The target is 7,8-dihydroneopterin aldolase from Flavobacteriales.

Target sequence: MSKIFLEDIKIYAYHGVLPEENIIGTYYIINAEIHTDLWKASESDDLNDTISYADLNEIIHNEMKIRSKLLEHVAGRIISKINDNFPEISYIKLKISKTSPPMEGEMKGASIELEKSFKPNN

Starting nanobody, numbered sequentially along the chain: QVQLVESGGGLVQAGGSLRLSCTASGYTYPIDIFAWYRQAPGKERELVAAINPEGNSYYADSVKGRFTISRDNTKNTVSLQMDSLKPEDTAVYYCNALIWRDGHPDYSSFWGQGTQVTVSS

A model of the two together, with the target as the first chain:
């Protein structure tokens, strides 16, 4: 199975329930693993035969601009939006890491990871 | 290594004003988040104000409307303008800086040594 990896996408965002989180924000690190057939593009060298990394990155950035209370919720929105735009994808795994709250604590952060399989649109 | 130097503390009468300043040196990366904390004797350190890279500012309810945080990114300096000071504002004020470096998923947190603010009645 062919895979696309988006690695360590760094985005400043305002998710969470606390007022300081919603006003000050923090950095988030996003990693995605996407399964789709890449062999056609490997043979044709045609950008239309693959999924643009820039388009995937844009979806992730745009959804991260929309505040959610829960990381699970924003991850769910990103997965749904990617699937809606690229129905040929058979699997998405998305990890969102929230760096430690900017005003408190020594914890490095918290992460969630969602994964979902799809029946690809052939 | 980042060093934070606070200045502008001192003694002032109630209703007066002070301006705290904090400059980050020994580091060339932009500071992502500046904050001011304070700690009165016998109390826990509390967040007073914070400012992010876009200039969004957060204030504790106890100082909202009286204090103003601002930053100068060309000098890596944060300031806290404190107006209408009350005796309950008496505390040691600490500058805090958070930096997220490229290629690192976590942040570095740096603290100043603190500057005393005393408000007399």
């Amino acid at each position: 199975m062919s895979k696309i990896f988006l690695e360590d996408i760094k985005i400043y965002a305002y998710h969470g329930v606390l007022p300081e989180e919603n006003i000050i924000g923090t950095y988030y690190i996003i990693n995605a693993e996407i399964h789709t057939d890449l062999w056609k593009a490997s043979e044709s060298d045609d950008l239309n035969d693959t999924i643009s990394y820039a388009d995937l990155n844009e979806i992730i950035h745009n959804e991260m601009k929309i505040r959610s209370k829960l990381l699970e919720h924003v991850a769910g929105r990103i997965i749904s939006k990617i699937n809606d735009n690229f129905p040929e994808i058979s699997y998405i795994k998305l990890k969102i890491s929230k760096t430690s709250p900017p005003m408190e604590g020594e914890m490095k952060g918290a992460s969630i990871e969602l994964e979902k399989s799809f029946k690809p649109n052939n | 290594q980042v060093q934070l130097v606070e200045s502008g503390g001192g003694l002032v009468q109630a209703g007066g004003s002070l301006r705290l300043s904090c400059t980050a040196s020994g580091y060339t990366y932009p500071i992502d988040i500046f904050a001011w904390y304070r700690q009165a004797p016998g109390k826990e350190r509390e967040l007073v104000a914070a400012i992010n890279p876009e200039g969004n500012s957060y204030y504790a309810d106890s100082v909202k409307g009286r204090f103003t945080i601002s930053r100068d990114n060309t000098k890596n300096t944060v300031s806290l303008q404190m107006d209408s000071l009350k005796p309950e504002d008496t505390a040691v004020y600490y500058c805090n800086a958070l930096i997220w470096r490229d290629g690192h998923p976590d942040y570095s947190s740096f603290w100043g040594q603190g500057t005393q603010v005393t408000v007399s009645s």

All structures and binding effects here are predictions from modelled interfaces, not measurements.

## Mutant 1: Asn52Asp + Tyr58Ser

Both substitutions fall in the binder's CDR2. Asn52 hydrogen-bonds to target Tyr14 and the Ile24 backbone, while binder Tyr58 lies against target Glu20, Ile23 and Ile24. With this pair, the binder is predicted to bind far less avidly, so the starting design remains the running best. No reliable pose emerges, and the effects of the two substitutions cannot be separated.

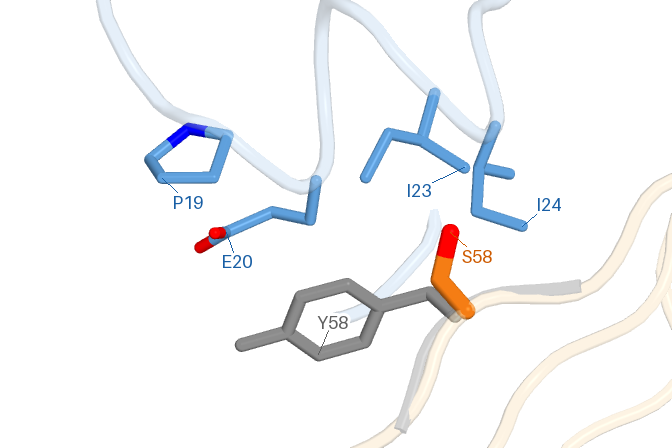
Tyr58Ser, overlaid on the earlier pose, with the old side chain gray, the new one orange and target Pro19, Glu20, Ile23 and Ile24 blue. Here and below, any dashes link polar atoms that lie close in one sampled model; some don't hold up in repeat predictions, and the text doesn't count them.

## Mutant 2: Asn52Lys

Here a long, positive side chain replaces the amide that bridges target Tyr14 and Ile24. Relative to the running best, Asn52Lys weakens the predicted association and is dropped. The pose is uncertain, but lysine probably cannot reproduce the two short-range hydrogen bonds.

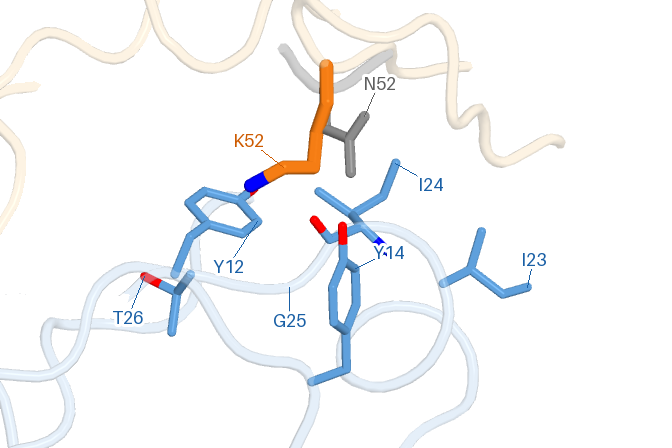
Asn52Lys, overlaid on the earlier pose, near target Tyr12, Tyr14, Ile23 and Ile24.

## Mutant 3: Asn52Tyr

The same asparagine, bonded to target Tyr14 and Ile24, becomes an aromatic residue. Asn52Tyr is worth a look because it severely impairs computed binding, and it is not kept. The complex has no dependable geometry; the ring is plausibly too large for the amide's place.

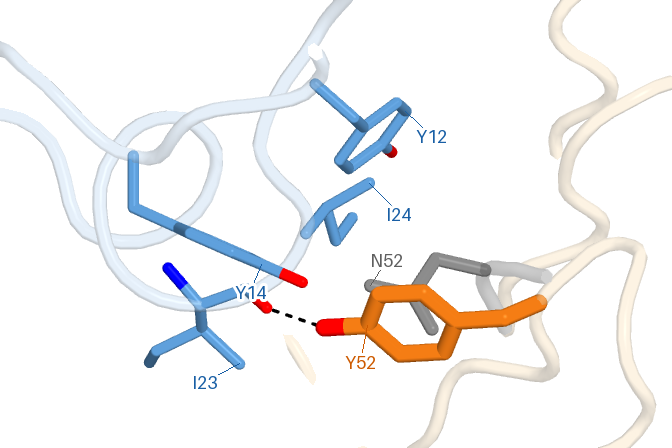
Asn52Tyr with target Tyr12, Tyr14, Ile23 and Ile24.

## Mutant 4: Ile33Asn

Binder Ile33, in CDR1, rests against target Ile24 and Pro102. With Ile33Asn, the binder is expected to bind less avidly, and isoleucine stays. The new contacts cannot be trusted, but a polar amide is likely a poor partner for these two nonpolar side chains.

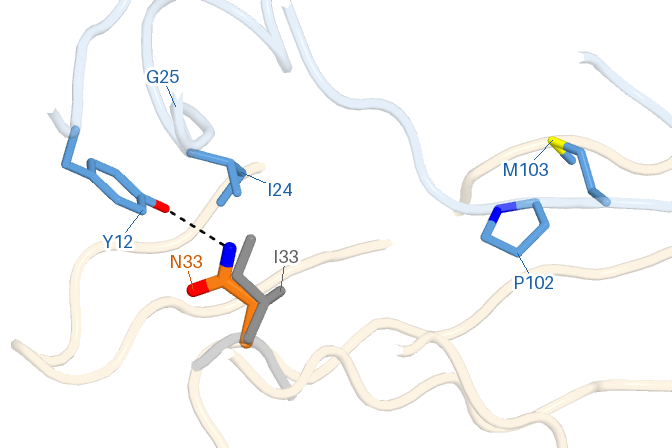
Ile33Asn with target Tyr12, Ile24, Pro102 and Met103.

## Mutant 5: Tyr58Leu

In CDR2, Tyr58 covers the helical target residues Glu20, Ile23 and Ile24. Relative to the running best, Tyr58Leu greatly strengthens the modelled association and is carried forward. Leucine touches the same residues, so the contacts alone do not explain the gain. A smaller, branched side chain may simply nest better against the two isoleucines.

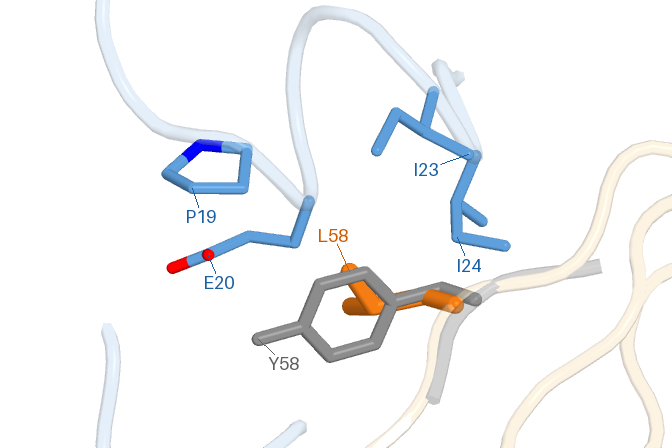
Tyr58Leu with target Pro19, Glu20, Ile23 and Ile24.

## Mutant 6: Ile33Thr

In the new running best, binder Ile33 contacts target Ile24 and Pro101. Ile33Thr deserves attention because so modest a change sharply impairs predicted binding. It is discarded, and it gives no convincing pose. Threonine keeps the beta branch but is shorter and polar, which suggests that hydrophobic reach matters here.

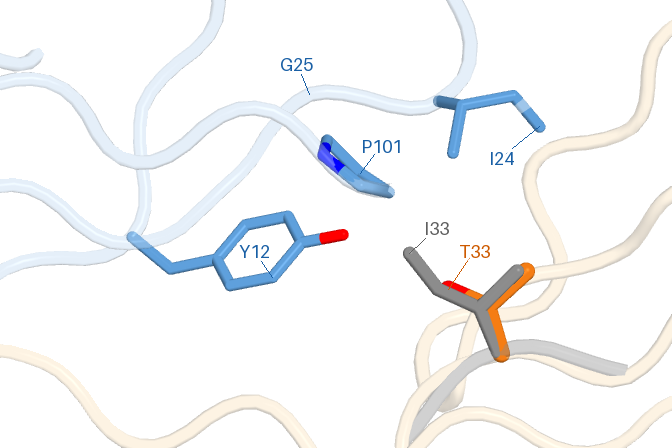
Ile33Thr, overlaid on the earlier pose, near target Tyr12, Ile24, Gly25 and Pro101.

## Mutant 7: Tyr107Trp

Tyr107, in CDR3, hydrogen-bonds to target Thr26 and lies along the target loop of Ser100, Pro101 and Pro102. With Tyr107Trp, the binder is predicted to bind more avidly, and the substitution joins Tyr58Leu in the running best.

Tryptophan keeps the loop contacts, adds target Tyr27 and hydrogen-bonds to Thr99 instead of Thr26. Its broader ring probably covers the prolines and tyrosine well enough to outweigh the loss of packing between binder Trp100 and target Lys10.

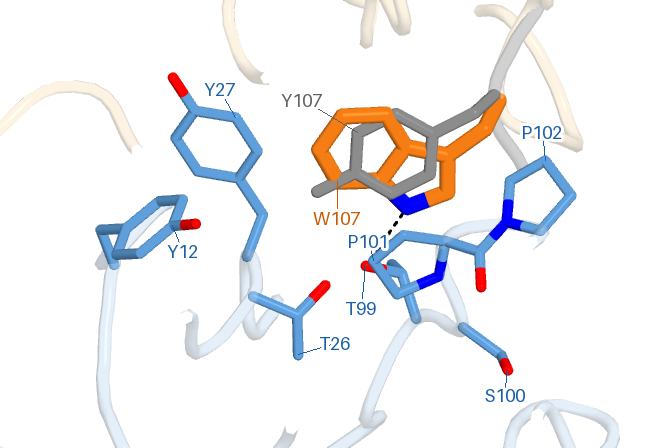
Tyr107Trp with target Thr26, Tyr27 and Thr99 through Pro102.

## Mutant 8: Ile51Tyr

Binder Ile51, in CDR2, only grazes target Ile24. Relative to the running best, Ile51Tyr leaves the computed association about the same and is not adopted. Tyrosine is just as peripheral, which likely explains the indifference, although binder Glu54 now leans on target Tyr14.

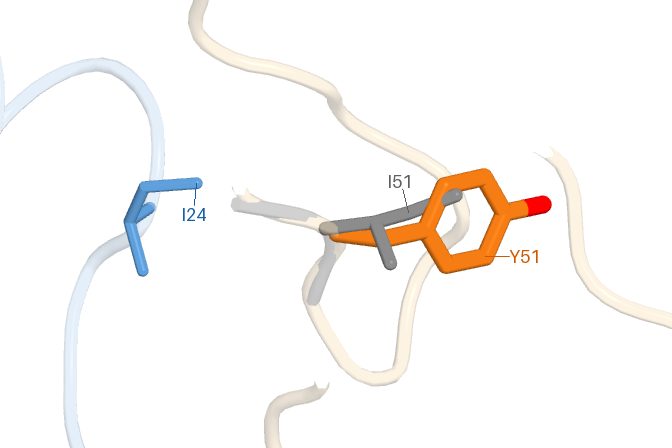
Ile51Tyr with target Ile24.

## Mutant 9: Leu98Ser + Trp107Ala

In CDR3, Leu98 touches target Pro102 and Met103, while binder Trp107 spans target Tyr27 and Thr99 through Pro102. The pair is instructive because it badly impairs modelled binding, and neither substitution is kept.

Serine still reaches target Pro102, but alanine merely brushes Ser100. Binder Ile33 shifts from target Pro101 to Pro102, and binder Asn56 loses its hydrogen bond to target Tyr14. Stripping nonpolar cover from the loop is the likely cause, with each substitution's share unknown.

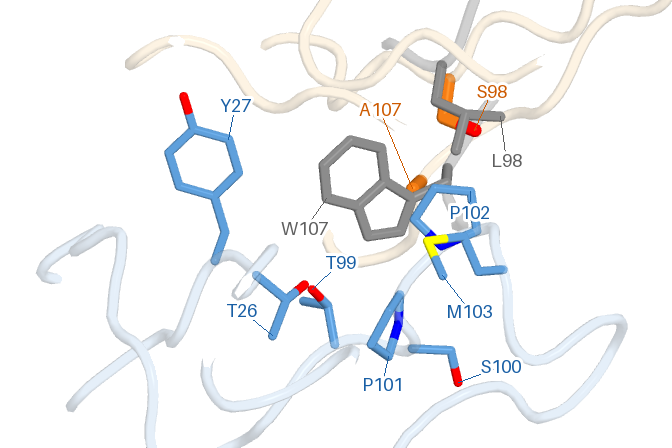
Leu98Ser + Trp107Ala with target Tyr27 and Thr99 through Met103.

## Mutant 10: Ile51Ser

Binder Ile51, at the fringe of target Ile24, now becomes small and polar. With Ile51Ser, the binder is expected to bind much as before, and the running best stands. Serine also makes only glancing contact, and binder Glu54 again settles against target Tyr14. The side chain at position 51 seems to contribute little.

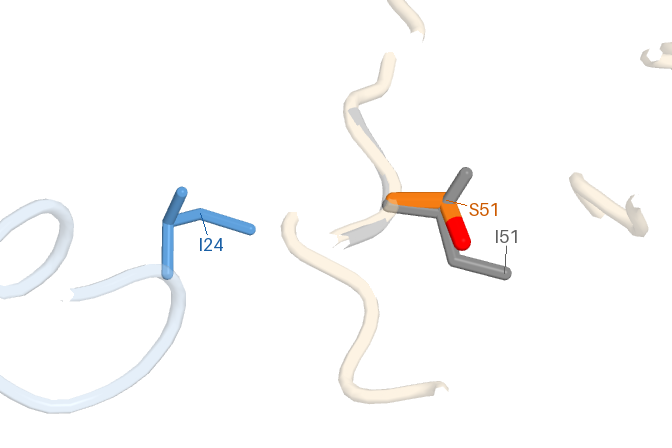
Ile51Ser with target Ile24.

## Mutant 11: Asn52Tyr

This substitution returns in a binder carrying Leu58 and Trp107, where Asn52 still bonds to target Tyr14 and the Ile24 backbone. Relative to the running best, it greatly weakens the predicted association and is rejected.

Tyrosine lies against target Ile24 and Met103 but makes neither hydrogen bond. Binder Ile33 and Ala50 lose target Ile24, and binder Leu58 loses target Ile23. The ring appears to wedge its neighbours off the helix.

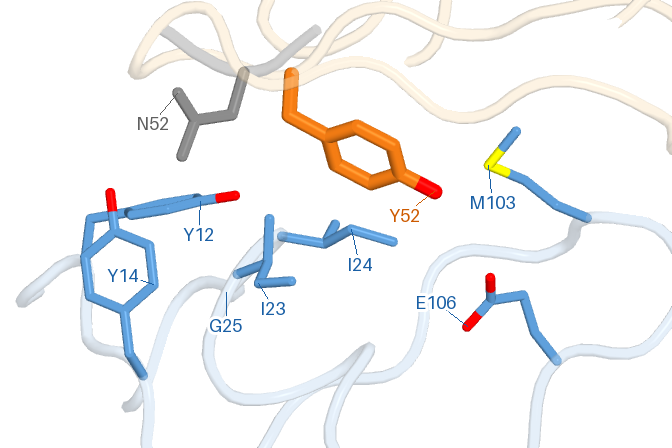
Asn52Tyr with target Tyr14, Ile23, Ile24 and Met103.

## Mutant 12: Glu54Ile + Trp100Glu

Glu54 in CDR2 hydrogen-bonds to target Tyr14, and Trp100 in CDR3 rests on target Tyr27 and Thr99. The pair merits a look because it strongly impairs computed binding, leaving the running best unchanged. Neither new residue holds a steady contact, and binder Asn56 loses its bond to target Tyr14. Trading an aromatic face for a charge is plausibly costly, though this mutant does not isolate that effect.

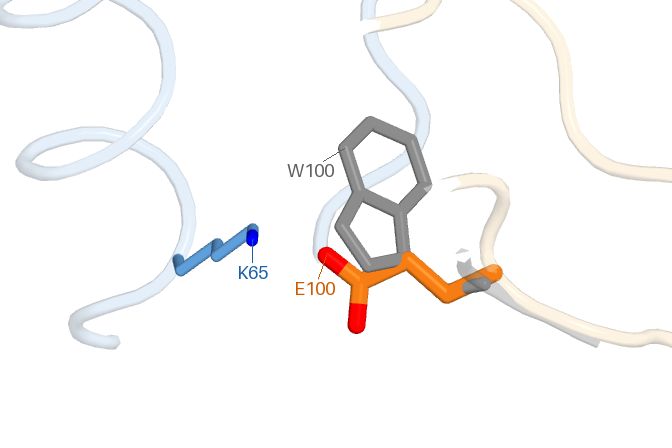
Trp100Glu, with the old binder overlaid on the new pose and target Lys65 shown.

## Mutant 13: Ile33Ala

Binder Ile33, against target Ile24 and Pro101, is cut back to a methyl group. With Ile33Ala, the binder is predicted to bind far less avidly, so isoleucine is retained. Alanine makes no lasting contact, and binder Ala50 loses target Ile24, although framework Tyr37 gains packing against target Glu104. Taken with asparagine and threonine, this suggests that the position needs both bulk and hydrophobicity.

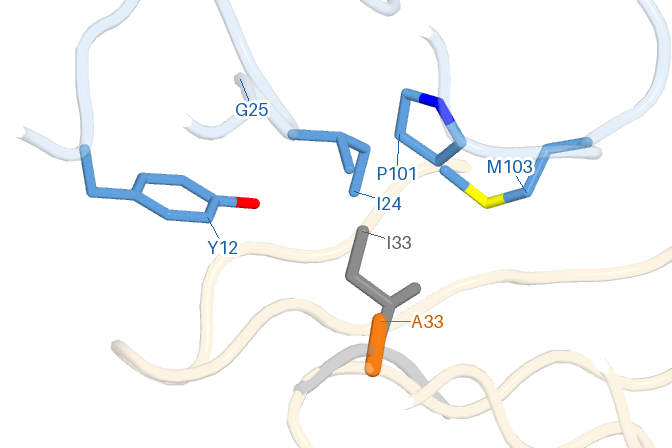
Ile33Ala with target Tyr12, Ile24, Pro101 and Met103.

## Mutant 14: Glu54Leu

This substitution removes the CDR2 carboxylate that hydrogen-bonds to target Tyr14. Relative to the running best, Glu54Leu hardly alters the modelled association and is not taken up. Leucine only skims the tyrosine, so the bond looks dispensable. That points toward Trp100Glu as the trouble in mutant 12, though position 54 there is isoleucine.

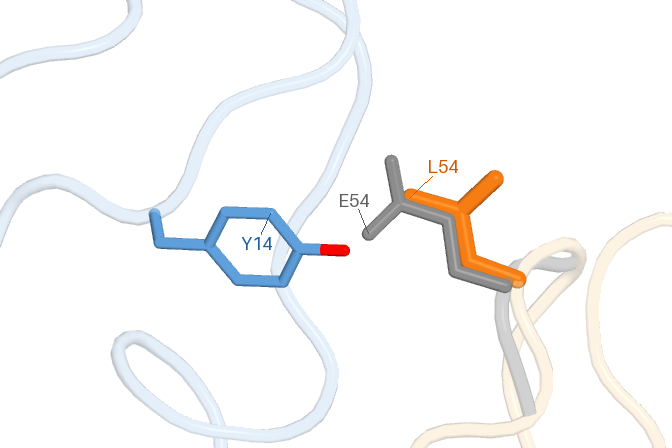
Glu54Leu with target Tyr14.

## Mutant 15: Ala50Val + Pro53Phe

In CDR2, Ala50 touches target Ile24, and binder Pro53 touches target Tyr12. The pair is worth noting because it improves predicted binding, and both substitutions enter the running best.

Each larger side chain keeps its partner and probably buries more nonpolar surface, but neither can be credited alone. Binder Tyr37 gains packing with target Glu104, binder Leu58 reaches target Pro19, and binder Trp100 adds a backbone hydrogen bond to target Lys10. Meanwhile binder Asn52 loses its packing against target Ile24, and binder Asn56 its bond to target Tyr14.

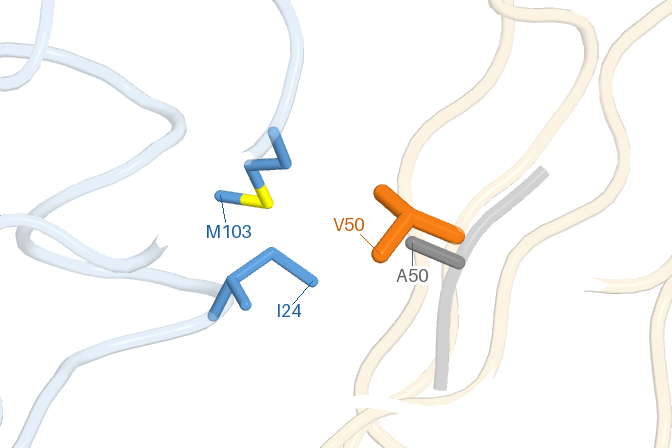
Ala50Val with target Ile24 and Met103.

## Mutant 16: Trp107Tyr

Binder Trp107 now contacts target Thr26, Tyr27, Pro101 and Pro102 and hydrogen-bonds to Thr99. With tyrosine restored, the binder is expected to bind less avidly, so tryptophan stays.

Tyrosine covers much the same patch and bonds to target Thr26. Binder Asn56 regains target Tyr14, and binder Asp106 forms a salt bridge with target Lys108, but framework Tyr37 and Leu47 lose their hydrogen bonds to target Glu104. The larger ring may seat the binder better, in keeping with mutant 7.

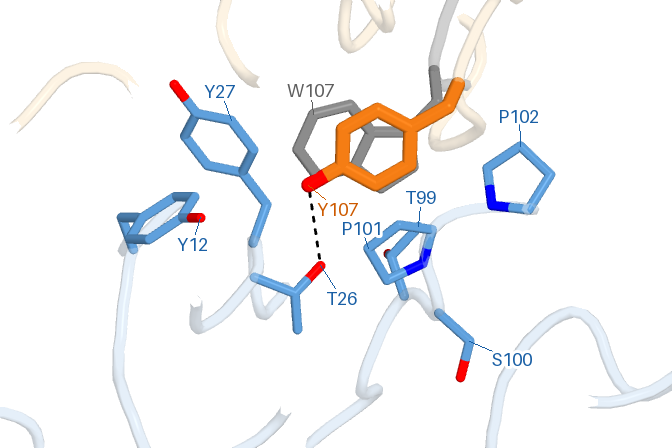
Trp107Tyr with target Thr26, Tyr27 and Thr99 through Pro102.

## What the target wants

The best design overall carries Ala50Val + Pro53Phe + Tyr58Leu + Tyr107Trp. Its interface is confidently modelled, and it is predicted to bind far better than the starting nanobody.

Final sequence: QVQLVESGGGLVQAGGSLRLSCTASGYTYPIDIFAWYRQAPGKERELVAVINFEGNSLYADSVKGRFTISRDNTKNTVSLQMDSLKPEDTAVYYCNALIWRDGHPDWSSFWGQGTQVTVSS

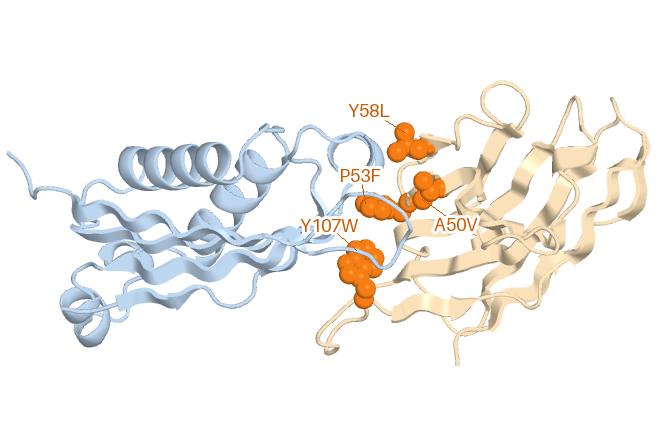
The final complex, with the target pale blue, the binder pale orange and the substituted side chains as orange spheres.

The predictions favor aliphatic side chains around target Ile23 and Ile24: leucine at binder position 58 and isoleucine at 33. Beside them, binder position 52 calls for asparagine, whose compact amide bonds to target Tyr14 and the Ile24 backbone. Binder Val50 and Phe53 are favored as a pair, facing target Ile24 and Tyr12.

Over target Tyr27 and Thr99 through Pro102, the predictions favor tryptophan at binder position 107. Binder Leu98 and Trp100 also look worth keeping, though that evidence comes only from double mutants. Binder positions 51 and 54 tolerate the single substitutions tried, without benefit. The changes to avoid, by these predictions, are smaller or polar residues at 33, charge or bulk at 52, and loss of the large nonpolar side chains of CDR3.